The binder covered a surface of a RICIN domain-containing protein from an unclassified Pseudonocardia that was built mostly from loops. Two of these loops presented phenylalanines and a proline, making a hydrophobic patch, with an arginine-bearing strand on one side and an arginine-bearing helix on the other. The binder was a 64-residue minibinder, two helices joined by a loop. Every structure and every effect on binding described here was computed, not measured.

Target sequence: MSRSTLRRSPATALLVMAASLAHATPASADVRDQVIRDQSNGFTNILVPDRAAPGSPIRSVPRIGKTTATPPSQLWRRESARNGRGTINLVHVPSIDDGDRQLCLDVQGDSTQAGAALVLRPCDGTDSQAWRNLSTSPFTQLENRGSRLKAELVGGRLVQNGFPNRNDADVRDRNRLQGFSIVPATFGIGGA

Starting binder: MSEADERRYQELKAARNRVFQDFMRFVDDNPGQGGSPRFKAAFAAYLNAMDRLSDQIRELDKRR

The predicted pose of the binder on its target:
């Protein structure tokens, strides 16, 4: 005497909830993550925040050794800016999984003034952390959408500053101080 | 601007890109050498070549 009792369970599709905090990507380096090198030091330096914290200034420091693994503290993730208009955010890689507390390259105090320091600030979609990548030569310049000023190295730290003045020598000096190479960390040692 | 000028403009831009890429390869092949006399000489040569090529490109660009 065989009785099969077939109990029907409703086949409910697995509900996939995409929570922003449940992102599977670790805070460690990714092959897409970038180093930023300055022309004024012959591209042997990289741009690094002093601290992985809001308000941290950005310094040019020597890149130490060749490496197959660049520390996340030296890395930036390039993302389309939230407003979209051909600008990017530069997100400090250690902060990538911090949600609303991700840290972007920004201007101290949202200033529009020449000489204002560039610092880490929470990524908030404002124009002061949106950068236009100007490839007017084989290297790049970064123009701040909020101020229309360019990232520039002064005394080993990043500020925003005006376009080069009218004389040719001044233009060359400013172009060198405002010239950067933004490349994947893995290809920064051999990518071309 | 003539066809010859346009061709030279594109050739100068390609040459400038090559100077840049060759120097970046030199940098990548010589980590930690930024203070050495050899690196400083290569960097000075890079800057001189970039300046010379950029000046020529600017002169042609005025005629575009």
């Amino acid at each position: 005497m065989s009785r099969s009792t077939l109990r029907r369970s409703p086949a409910t599709a697995l509900l996939v909830m995409a929570a922003s905090l449940a992102h599977a990507t670790p805070a460690s380096a990714d092959v897409r993550d970038q180093v930023i090198r300055d022309q004024s030091n012959g591209f042997t330096n990289i741009l690094v925040p002093d601290r992985a914290a809001p308000g941290s200034p950005i310094r040019s420091v020597p890149r130490i050794g060749k490496t197959t693994a660049t520390p996340p503290s030296q890395l930036w993730r390039r993302e389309s800016a939230r407003n979209g208009r051909g600008t990017i955010n530069l997100v400090h890689v250690p902060s990538i999984d911090d949600g609303d507390r991700q840290l972007c390259l920004d201007v101290q105090g949202d200033s529009t003034q020449a000489g204002a320091a560039l610092v880490l600030r929470p990524c908030d979609g404002t124009d002061s952390q949106a950068w236009r990548n100007l490839s007017t030569s084989p290297f790049t310049q970064l123009e701040n959408r909020g101020s229309r000023l360019k990232a520039e190295l002064v005394g080993g730290r990043l500020v925003q500053n005006g376009f080069p003045n009218r004389n040719d020598a001044d233009v060359r000096d400013r172009n060198r101080l405002q010239g950067f190479s933004i490349v994947p960390a893995t290809f920064g040692i051999g990518g071309a | 601007m003539s066809e010859a000028d346009e061709r030279r403009y594109q050739e100068l831009k390609a040459a400038r890109n090559r100077v840049f890429q060759d120097f970046m390869r030199f940098v990548d092949d010589n980590p930690g050498q930024g203070g050495s006399p050899r690196f400083k000489a290569a960097f000075a040569a890079y800057l001189n070549a970039m300046d010379r090529l950029s000046d020529q490109i600017r002169e042609l660009d005025k005629r575009r």

In the starting model, the binder's first helix laid Phe20, Phe23, Met24 and Val27 against the target's Phe43, and its Asp28 paired with the target's Arg37. The second helix ran from the target's Gly42 loop, past Pro138 and Phe139, to Arg172 and Arg176. Each candidate was made from the best design so far, the reference, and compared with it.

The first candidate changed Arg16 to Ser in the first helix, where the arginine had rested against the target's Ser137 and Pro138. Computed binding went up. The serine kept the contact with Pro138, and in the other helix the binder's Arg58 gained contacts with the target's Asp168 and Val171. A small side chain may have let the helix settle more easily beside the protruding proline loop. This design became the reference.

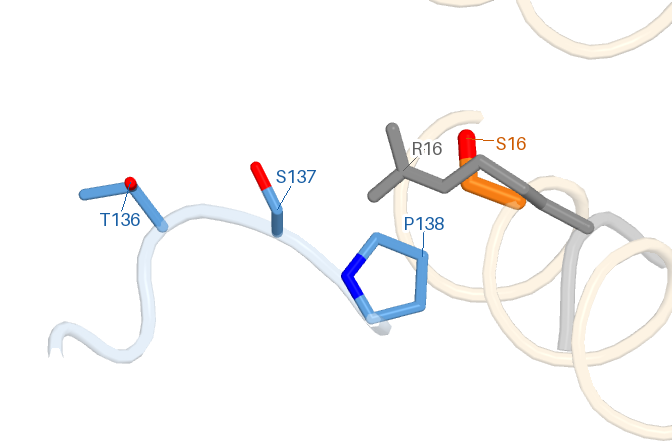
Arg16 to Ser beside the target's Thr136, Ser137 and Pro138, with the old side chain in gray, the new one in orange and target residues in blue. Here and below, any dashes link polar atoms that lie close in one sampled model; the text counts only contacts that most of the models share.

Next came Asp51 to Phe, in the second helix. The aspartate had lain against the target's Arg172 and formed salt bridges with both it and Arg176. The mutation was predicted to be very harmful, and no reliable complex emerged. The likely cost was leaving these arginines without their acidic partner.

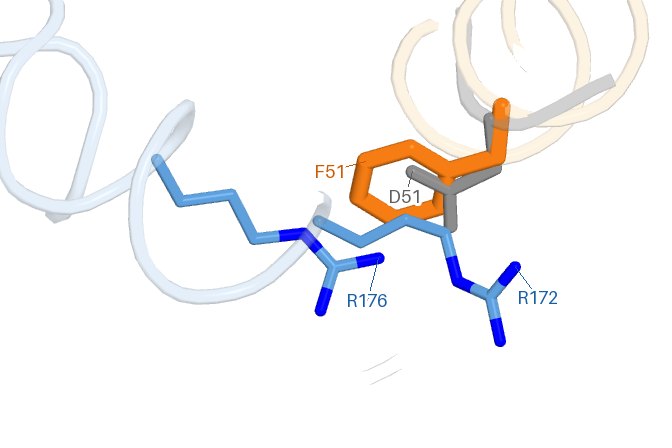
Asp51 to Phe, with the target's Arg172 and Arg176.

Val27 to Ala shortened a first-helix side chain that had touched the target's Phe43. This candidate came out far behind in the prediction, with its position on the target uncertain. Alanine may have left the edge of the ring poorly covered, although that is a small loss to explain so large an effect.

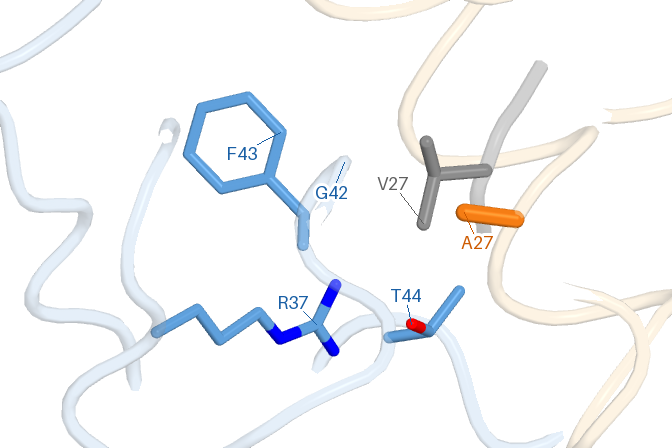
Val27 to Ala near the target's Arg37, Gly42, Phe43 and Thr44.

One candidate combined Lys13 to Ser, Pro31 to Asn, Phe39 to Gln and Arg58 to Ser. Lys13 had no consistent partner, and Pro31, in the binder's loop, only grazed the target's Thr67. Phe39 had covered the target's Gly42 and Thr44, while Arg58 had lain against Val171 and paired with Asp168. Computed binding fell steeply, and the model could not place the binder with confidence. An aromatic contact and a salt bridge were removed together, so neither could be singled out.

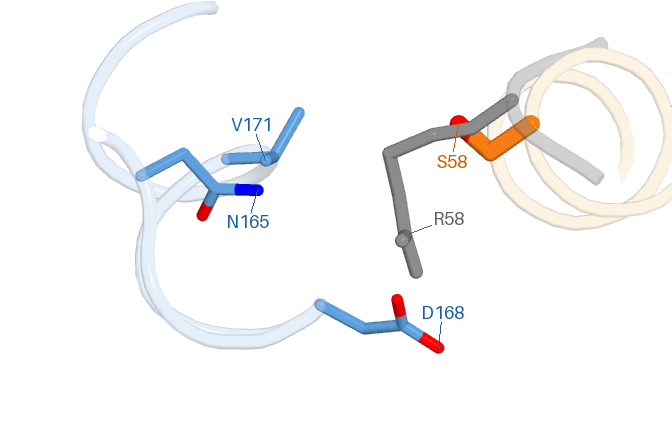
Arg58 to Ser, with the target's Asn165, Asp168 and Val171.

Glu11 to Arg, Ala41 to Arg, Phe43 to Tyr and Asp51 to Arg were then made together. The first two sites had no lasting contact with the target. The binder's Phe43 had rested on the target's Asn41 and Gly42, and Asp51 had bridged its Arg172 and Arg176. The set was predicted to be severely harmful and gave no dependable binding mode. Placing an arginine opposite the target's arginines suggested repulsion, though the other mutations may have contributed.

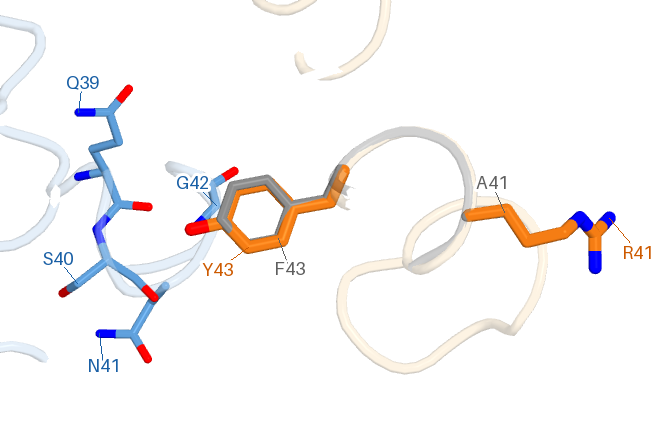
Binder mutations Phe43 to Tyr and Ala41 to Arg, along the target's Gln39, Ser40, Asn41 and Gly42.

Met24 to Phe put a ring into the first helix where methionine had leaned on the target's Phe43. Computed binding dropped sharply, and the complex was no longer well defined. Methionine can bend around a neighbouring ring, and a rigid phenylalanine perhaps could not fit the same space.

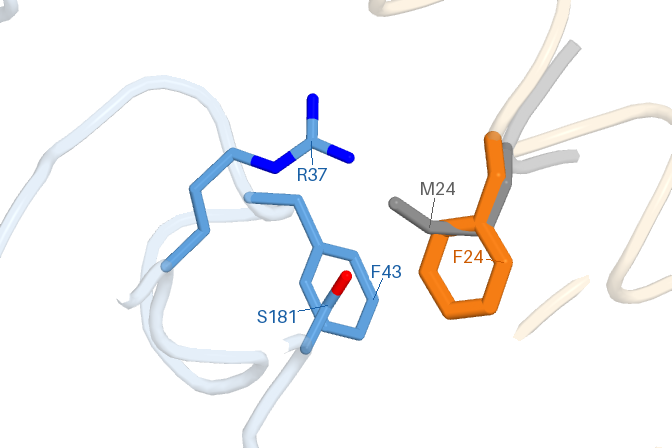
Met24 to Phe among the target's Arg37, Phe43 and Ser181.

The following candidate carried Pro31 to Lys, Phe43 to Ile, Leu47 to Tyr and Asp51 to Glu. The proline had skimmed the target's Thr67, the phenylalanine had covered Asn41 and Gly42, the leucine had touched Arg176, and the aspartate had paired with Arg172 and Arg176. In the prediction it landed far behind, without a trustworthy placement. Glutamate preserved the charge, so the reshaping of several neighbours along the second helix seemed the likelier cause.

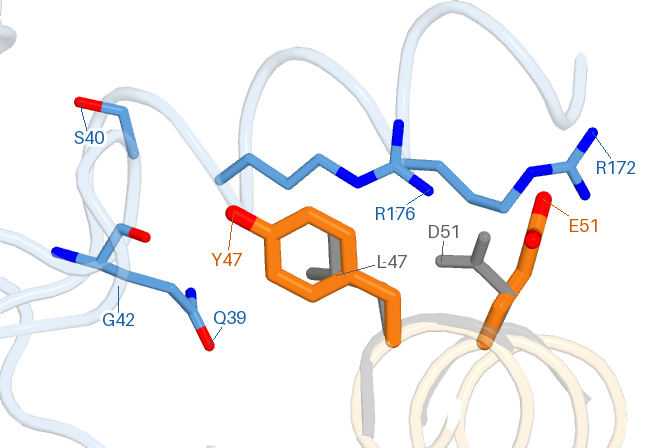
Leu47 to Tyr and Asp51 to Glu, with the target's Gln39, Ser40, Gly42, Arg172 and Arg176.

The binder's Phe43 to Met was tested alone, replacing the ring that lay over the target's Asn41 and Gly42. It was predicted to be strongly harmful, and the docking became unreliable. Glycine leaves its backbone exposed, and a flat ring probably covered that surface in a way that a flexible hydrophobic chain could not.

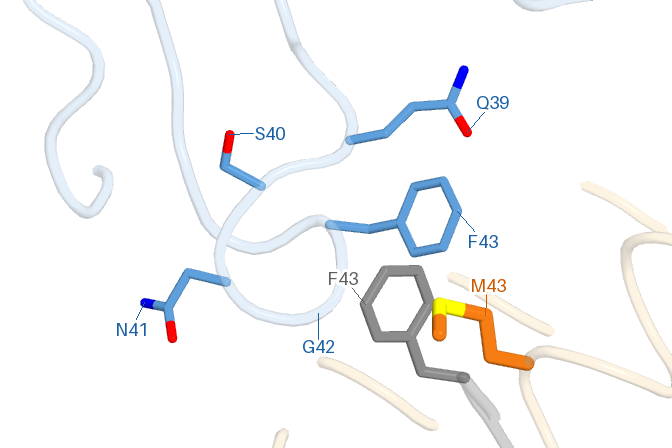
The binder's Phe43 to Met, beside the target's Gln39, Ser40, Asn41, Gly42 and Phe43.

At the same binder position, Phe43 to Lys offered a charged chain to the target's Asn41 and Gly42 in place of the ring. Computed binding went far down, again with no settled complex. Since neutral methionine had also fared badly, the missing ring was a more economical explanation than the added charge.

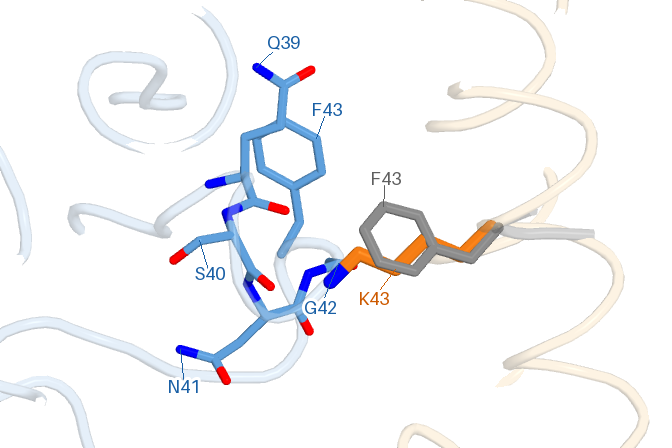
The binder's Phe43 to Lys, with the target's loop from Gln39 to Phe43.

Another candidate joined Gly34 to Ala, Asn48 to Asp, Asp51 to Phe and Arg52 to Trp. Gly34, in the binder's loop, had just brushed the target's Thr44. Asn48 and Arg52 had no regular partners, and Asp51 held the salt bridges to the target's Arg172 and Arg176. This combination came out ahead in the prediction and became the reference, with all four mutations carried forward.

Ala34 now sat against the target's Thr44, Asp48 paired with Arg172, and Phe51 lay across Arg172, Asn175 and Arg176. Trp52 made no persistent contact. Elsewhere, the binder's Lys13 gained a hydrogen bond to the backbone of the target's Ser135, its Met24 reached Arg37, and its Phe43 reached Ser40. The binder's Asp55 lost its salt bridge to the target's Arg172 but also its unfavourable closeness to Asp168. Val27 no longer touched the target's Phe43, so that contact was apparently dispensable here.

Asp51 to Phe had been very harmful by itself in the prediction, which made the context important. Plausibly Asp48, a helical turn away, took over the charge pairing and freed position 51 to lay a ring against the arginines. No candidate isolated that pair.

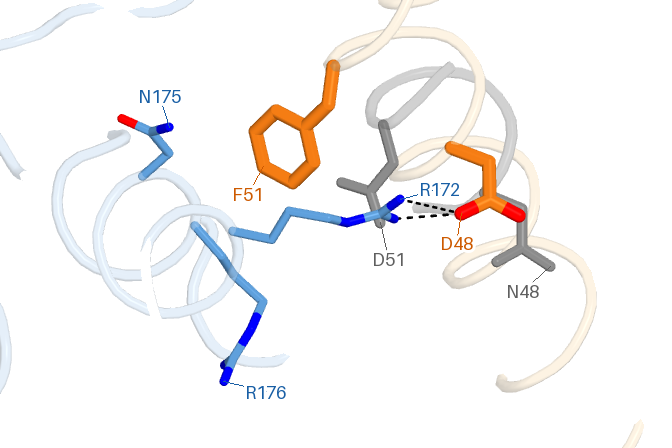
Asp51 to Phe and Asn48 to Asp, facing the target's Arg172, Asn175 and Arg176.

On this reference, Met24 to Val, Ala34 to Tyr, Asp48 to Asn and Met50 to Arg were introduced. Met24 had touched the target's Arg37 and Phe43, Ala34 its Thr44, and Met50 its Pro138 and Phe139, while Asp48 paired with Arg172. The predicted harm was large, and no convincing complex formed. A charge pushed into the hydrophobic patch and the loss of the salt bridge were both reasonable suspects.

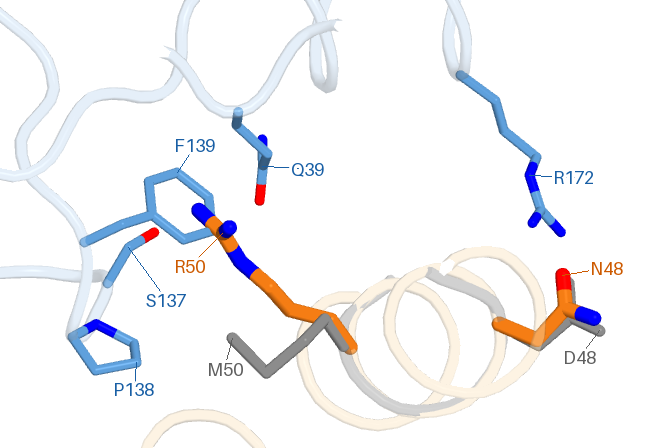
Met50 to Arg and Asp48 to Asn, with the target's Gln39, Ser137, Pro138, Phe139 and Arg172.

Asn17 to Asp, Phe23 to Leu, Ala41 to Arg and Asp48 to Gln made up the next candidate. Asn17 had made glancing contact with the target's Pro138, Phe23 had covered Gly42 and Phe43, Ala41 had no stable partner, and Asp48 had paired with Arg172. Computed binding declined heavily, leaving the binder's position unresolved. Losing the ring, the acid or both could have accounted for it.

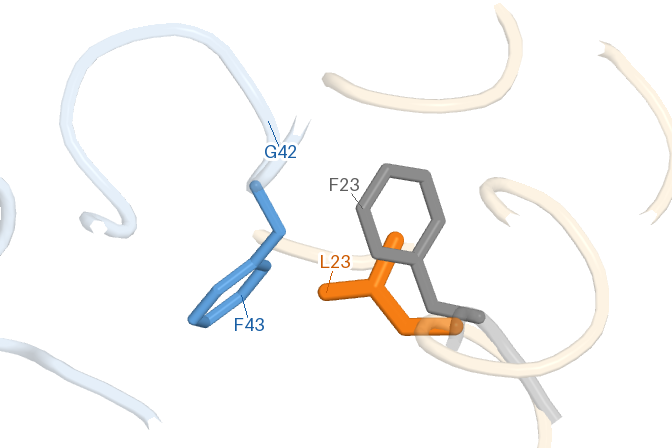
Phe23 to Leu over the target's Gly42 and Phe43.

Ser16 to Arg restored the starting residue where serine had been touching the target's Pro138. It came out behind in the prediction. The arginine lay against the target's Ser137 and hydrogen-bonded to the backbone of Thr136, but the Pro138 contact went, as did the bond from the binder's Lys13 to the target's Ser135. Serine had now been favored in two backgrounds, suggesting that a compact residue suited this loop better than a long one, even one that added a hydrogen bond.

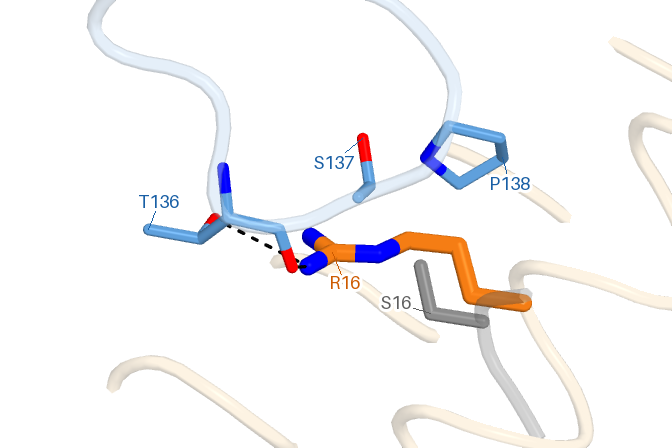
Ser16 to Arg alongside the target's Thr136, Ser137 and Pro138.

Phe20 to Tyr added a hydroxyl to a first-helix ring nestled among the target's Phe43, Pro138 and Phe139. Computed binding went down by a wide margin, with no credible placement. The hydroxyl probably lacked either room or a polar partner in this hydrophobic spot.

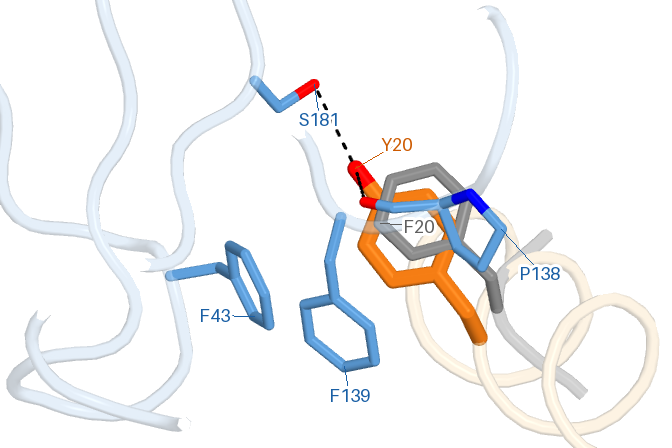
Phe20 to Tyr amid the target's Phe43, Pro138, Phe139 and Ser181.

Lys13 to Ile, Phe20 to Val, Pro31 to Gln and Glu59 to Phe were tried as a group. Lys13 had bonded to the backbone of the target's Ser135, Phe20 had bridged Phe43, Pro138 and Phe139, Pro31 had no sustained contact, and Glu59 had paired with Arg166. The candidate trailed far behind in the prediction, and its docking was uncertain. Valine was probably too short to span the hydrophobic patch, but the polar links at both ends of the interface were removed as well.

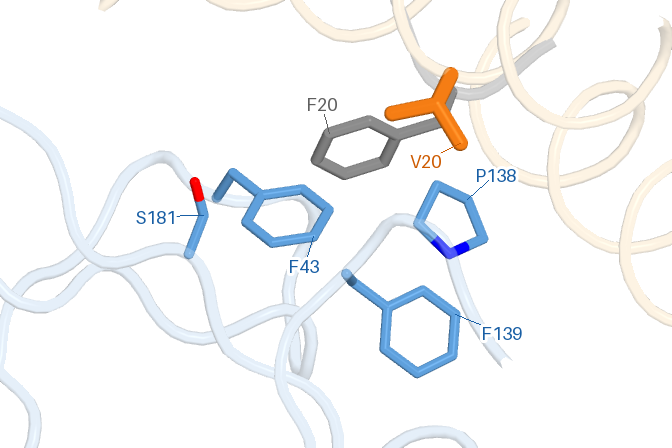
Phe20 to Val, with the target's Phe43, Pro138, Phe139 and Ser181.

Phe23 to Met exchanged the first-helix ring covering the target's Gly42 and Phe43 for a flexible chain. The mutation was predicted to be highly harmful and yielded no well-defined complex. Together with the leucine-containing candidate, this suggested that the site needed a flat aromatic face and that hydrophobicity alone was insufficient.

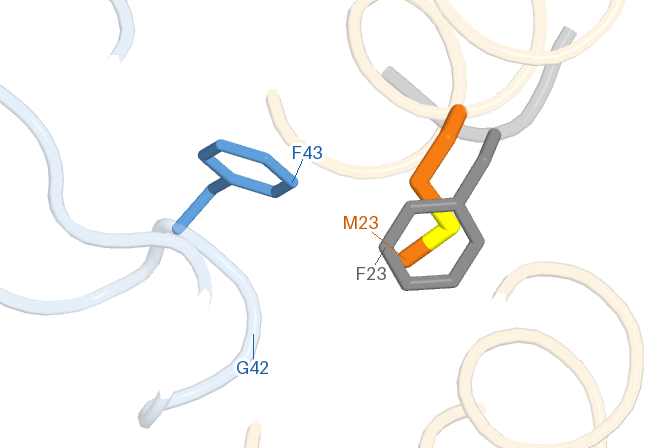
Phe23 to Met against the target's Gly42 and Phe43.

Arg58 to Val altered a residue late in the second helix that, in this reference, only grazed the target's Phe163. It was predicted to be harmless, with computed binding essentially unchanged. Valine lightly brushed the target's Arg166 instead, consistent with a peripheral position that contributed little. The reference kept its arginine.

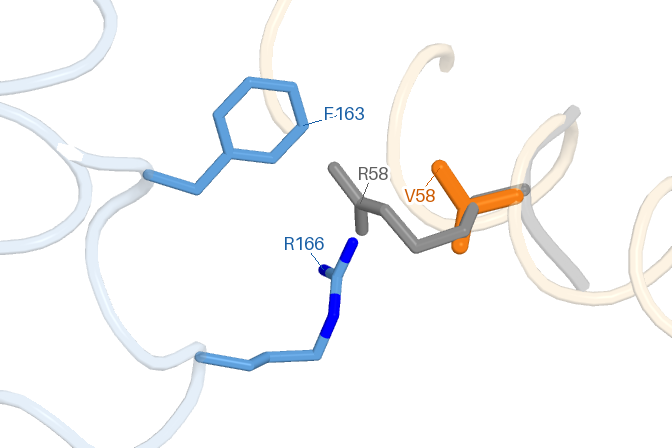
Arg58 to Val near the target's Phe163 and Arg166.

Leu47 to Phe, Phe51 to Val, Arg58 to Gly and Glu59 to Trp all fell in the second helix. Leu47 had touched the target's Arg176, Phe51 had spanned Arg172, Asn175 and Arg176, Arg58 had skimmed Phe163, and Glu59 had paired with Arg166. Computed binding fell a long way, and the binder shifted on the target. Phe47 reached the target's Gln39, Phe139, Arg172, Asn175 and Arg176, but Val51 made only faint contact, and Gly58 and Trp59 made none that lasted. The binder's Phe20 slid off the target's Pro138 and Phe139 toward Ser181. The new ring's broad contacts may thus have come at the price of unseating the hydrophobic core, though no single mutation could be blamed.

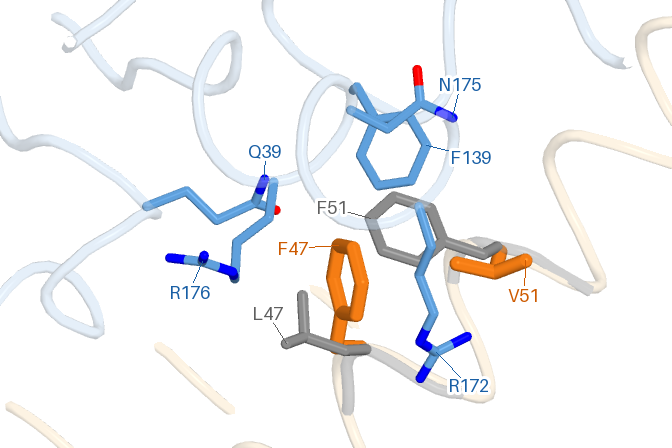
Leu47 to Phe and Phe51 to Val, with the target's Gln39, Phe139, Arg172, Asn175 and Arg176.

The best design overall carried Arg16 to Ser, Gly34 to Ala, Asn48 to Asp, Asp51 to Phe and Arg52 to Trp. It came out far ahead of the start in the prediction, with a confidently modelled interface.

Final binder: MSEADERRYQELKAASNRVFQDFMRFVDDNPGQAGSPRFKAAFAAYLDAMFWLSDQIRELDKRR

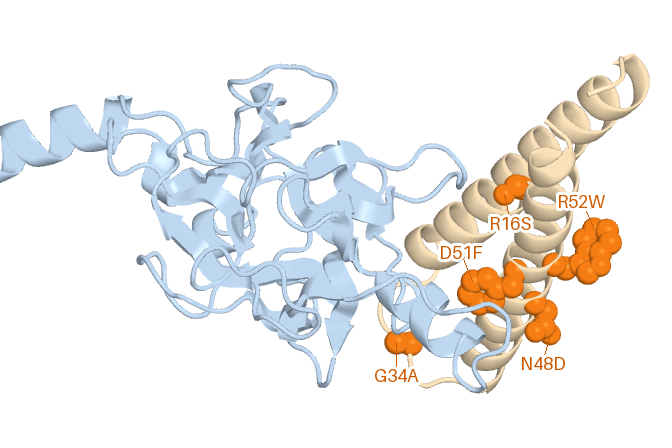
The whole final complex, with the target in pale blue, the binder in pale orange and side chains that differ from the start as orange spheres.

The predictions favored a binder that gripped the target's Gly42 loop and neighbouring hydrophobic patch with closely fitted side chains. That meant phenylalanine at binder positions 20, 23 and 43, methionine at 24 and a small residue such as serine at 16. The binder's Val27 was also worth keeping, although its role was unclear. Its Phe39, Tyr46, Leu47 and Met50 completed the modelled core, with Tyr46 hydrogen-bonding to the target's Gln39, but none was tested alone.

Around that core, the favored design met the target's arginines with acids: Asp28 for Arg37, Asp48 for Arg172 and Glu59 for Arg166. Phenylalanine at binder position 51 was favored only in the combination that included Asp48, while position 58 tolerated valine. The changes to avoid, by these predictions, were replacing core rings with flexible chains, adding a hydroxyl at 20 or bulk at 16 or 24, and removing the acid that faced the target's Arg172 without supplying another.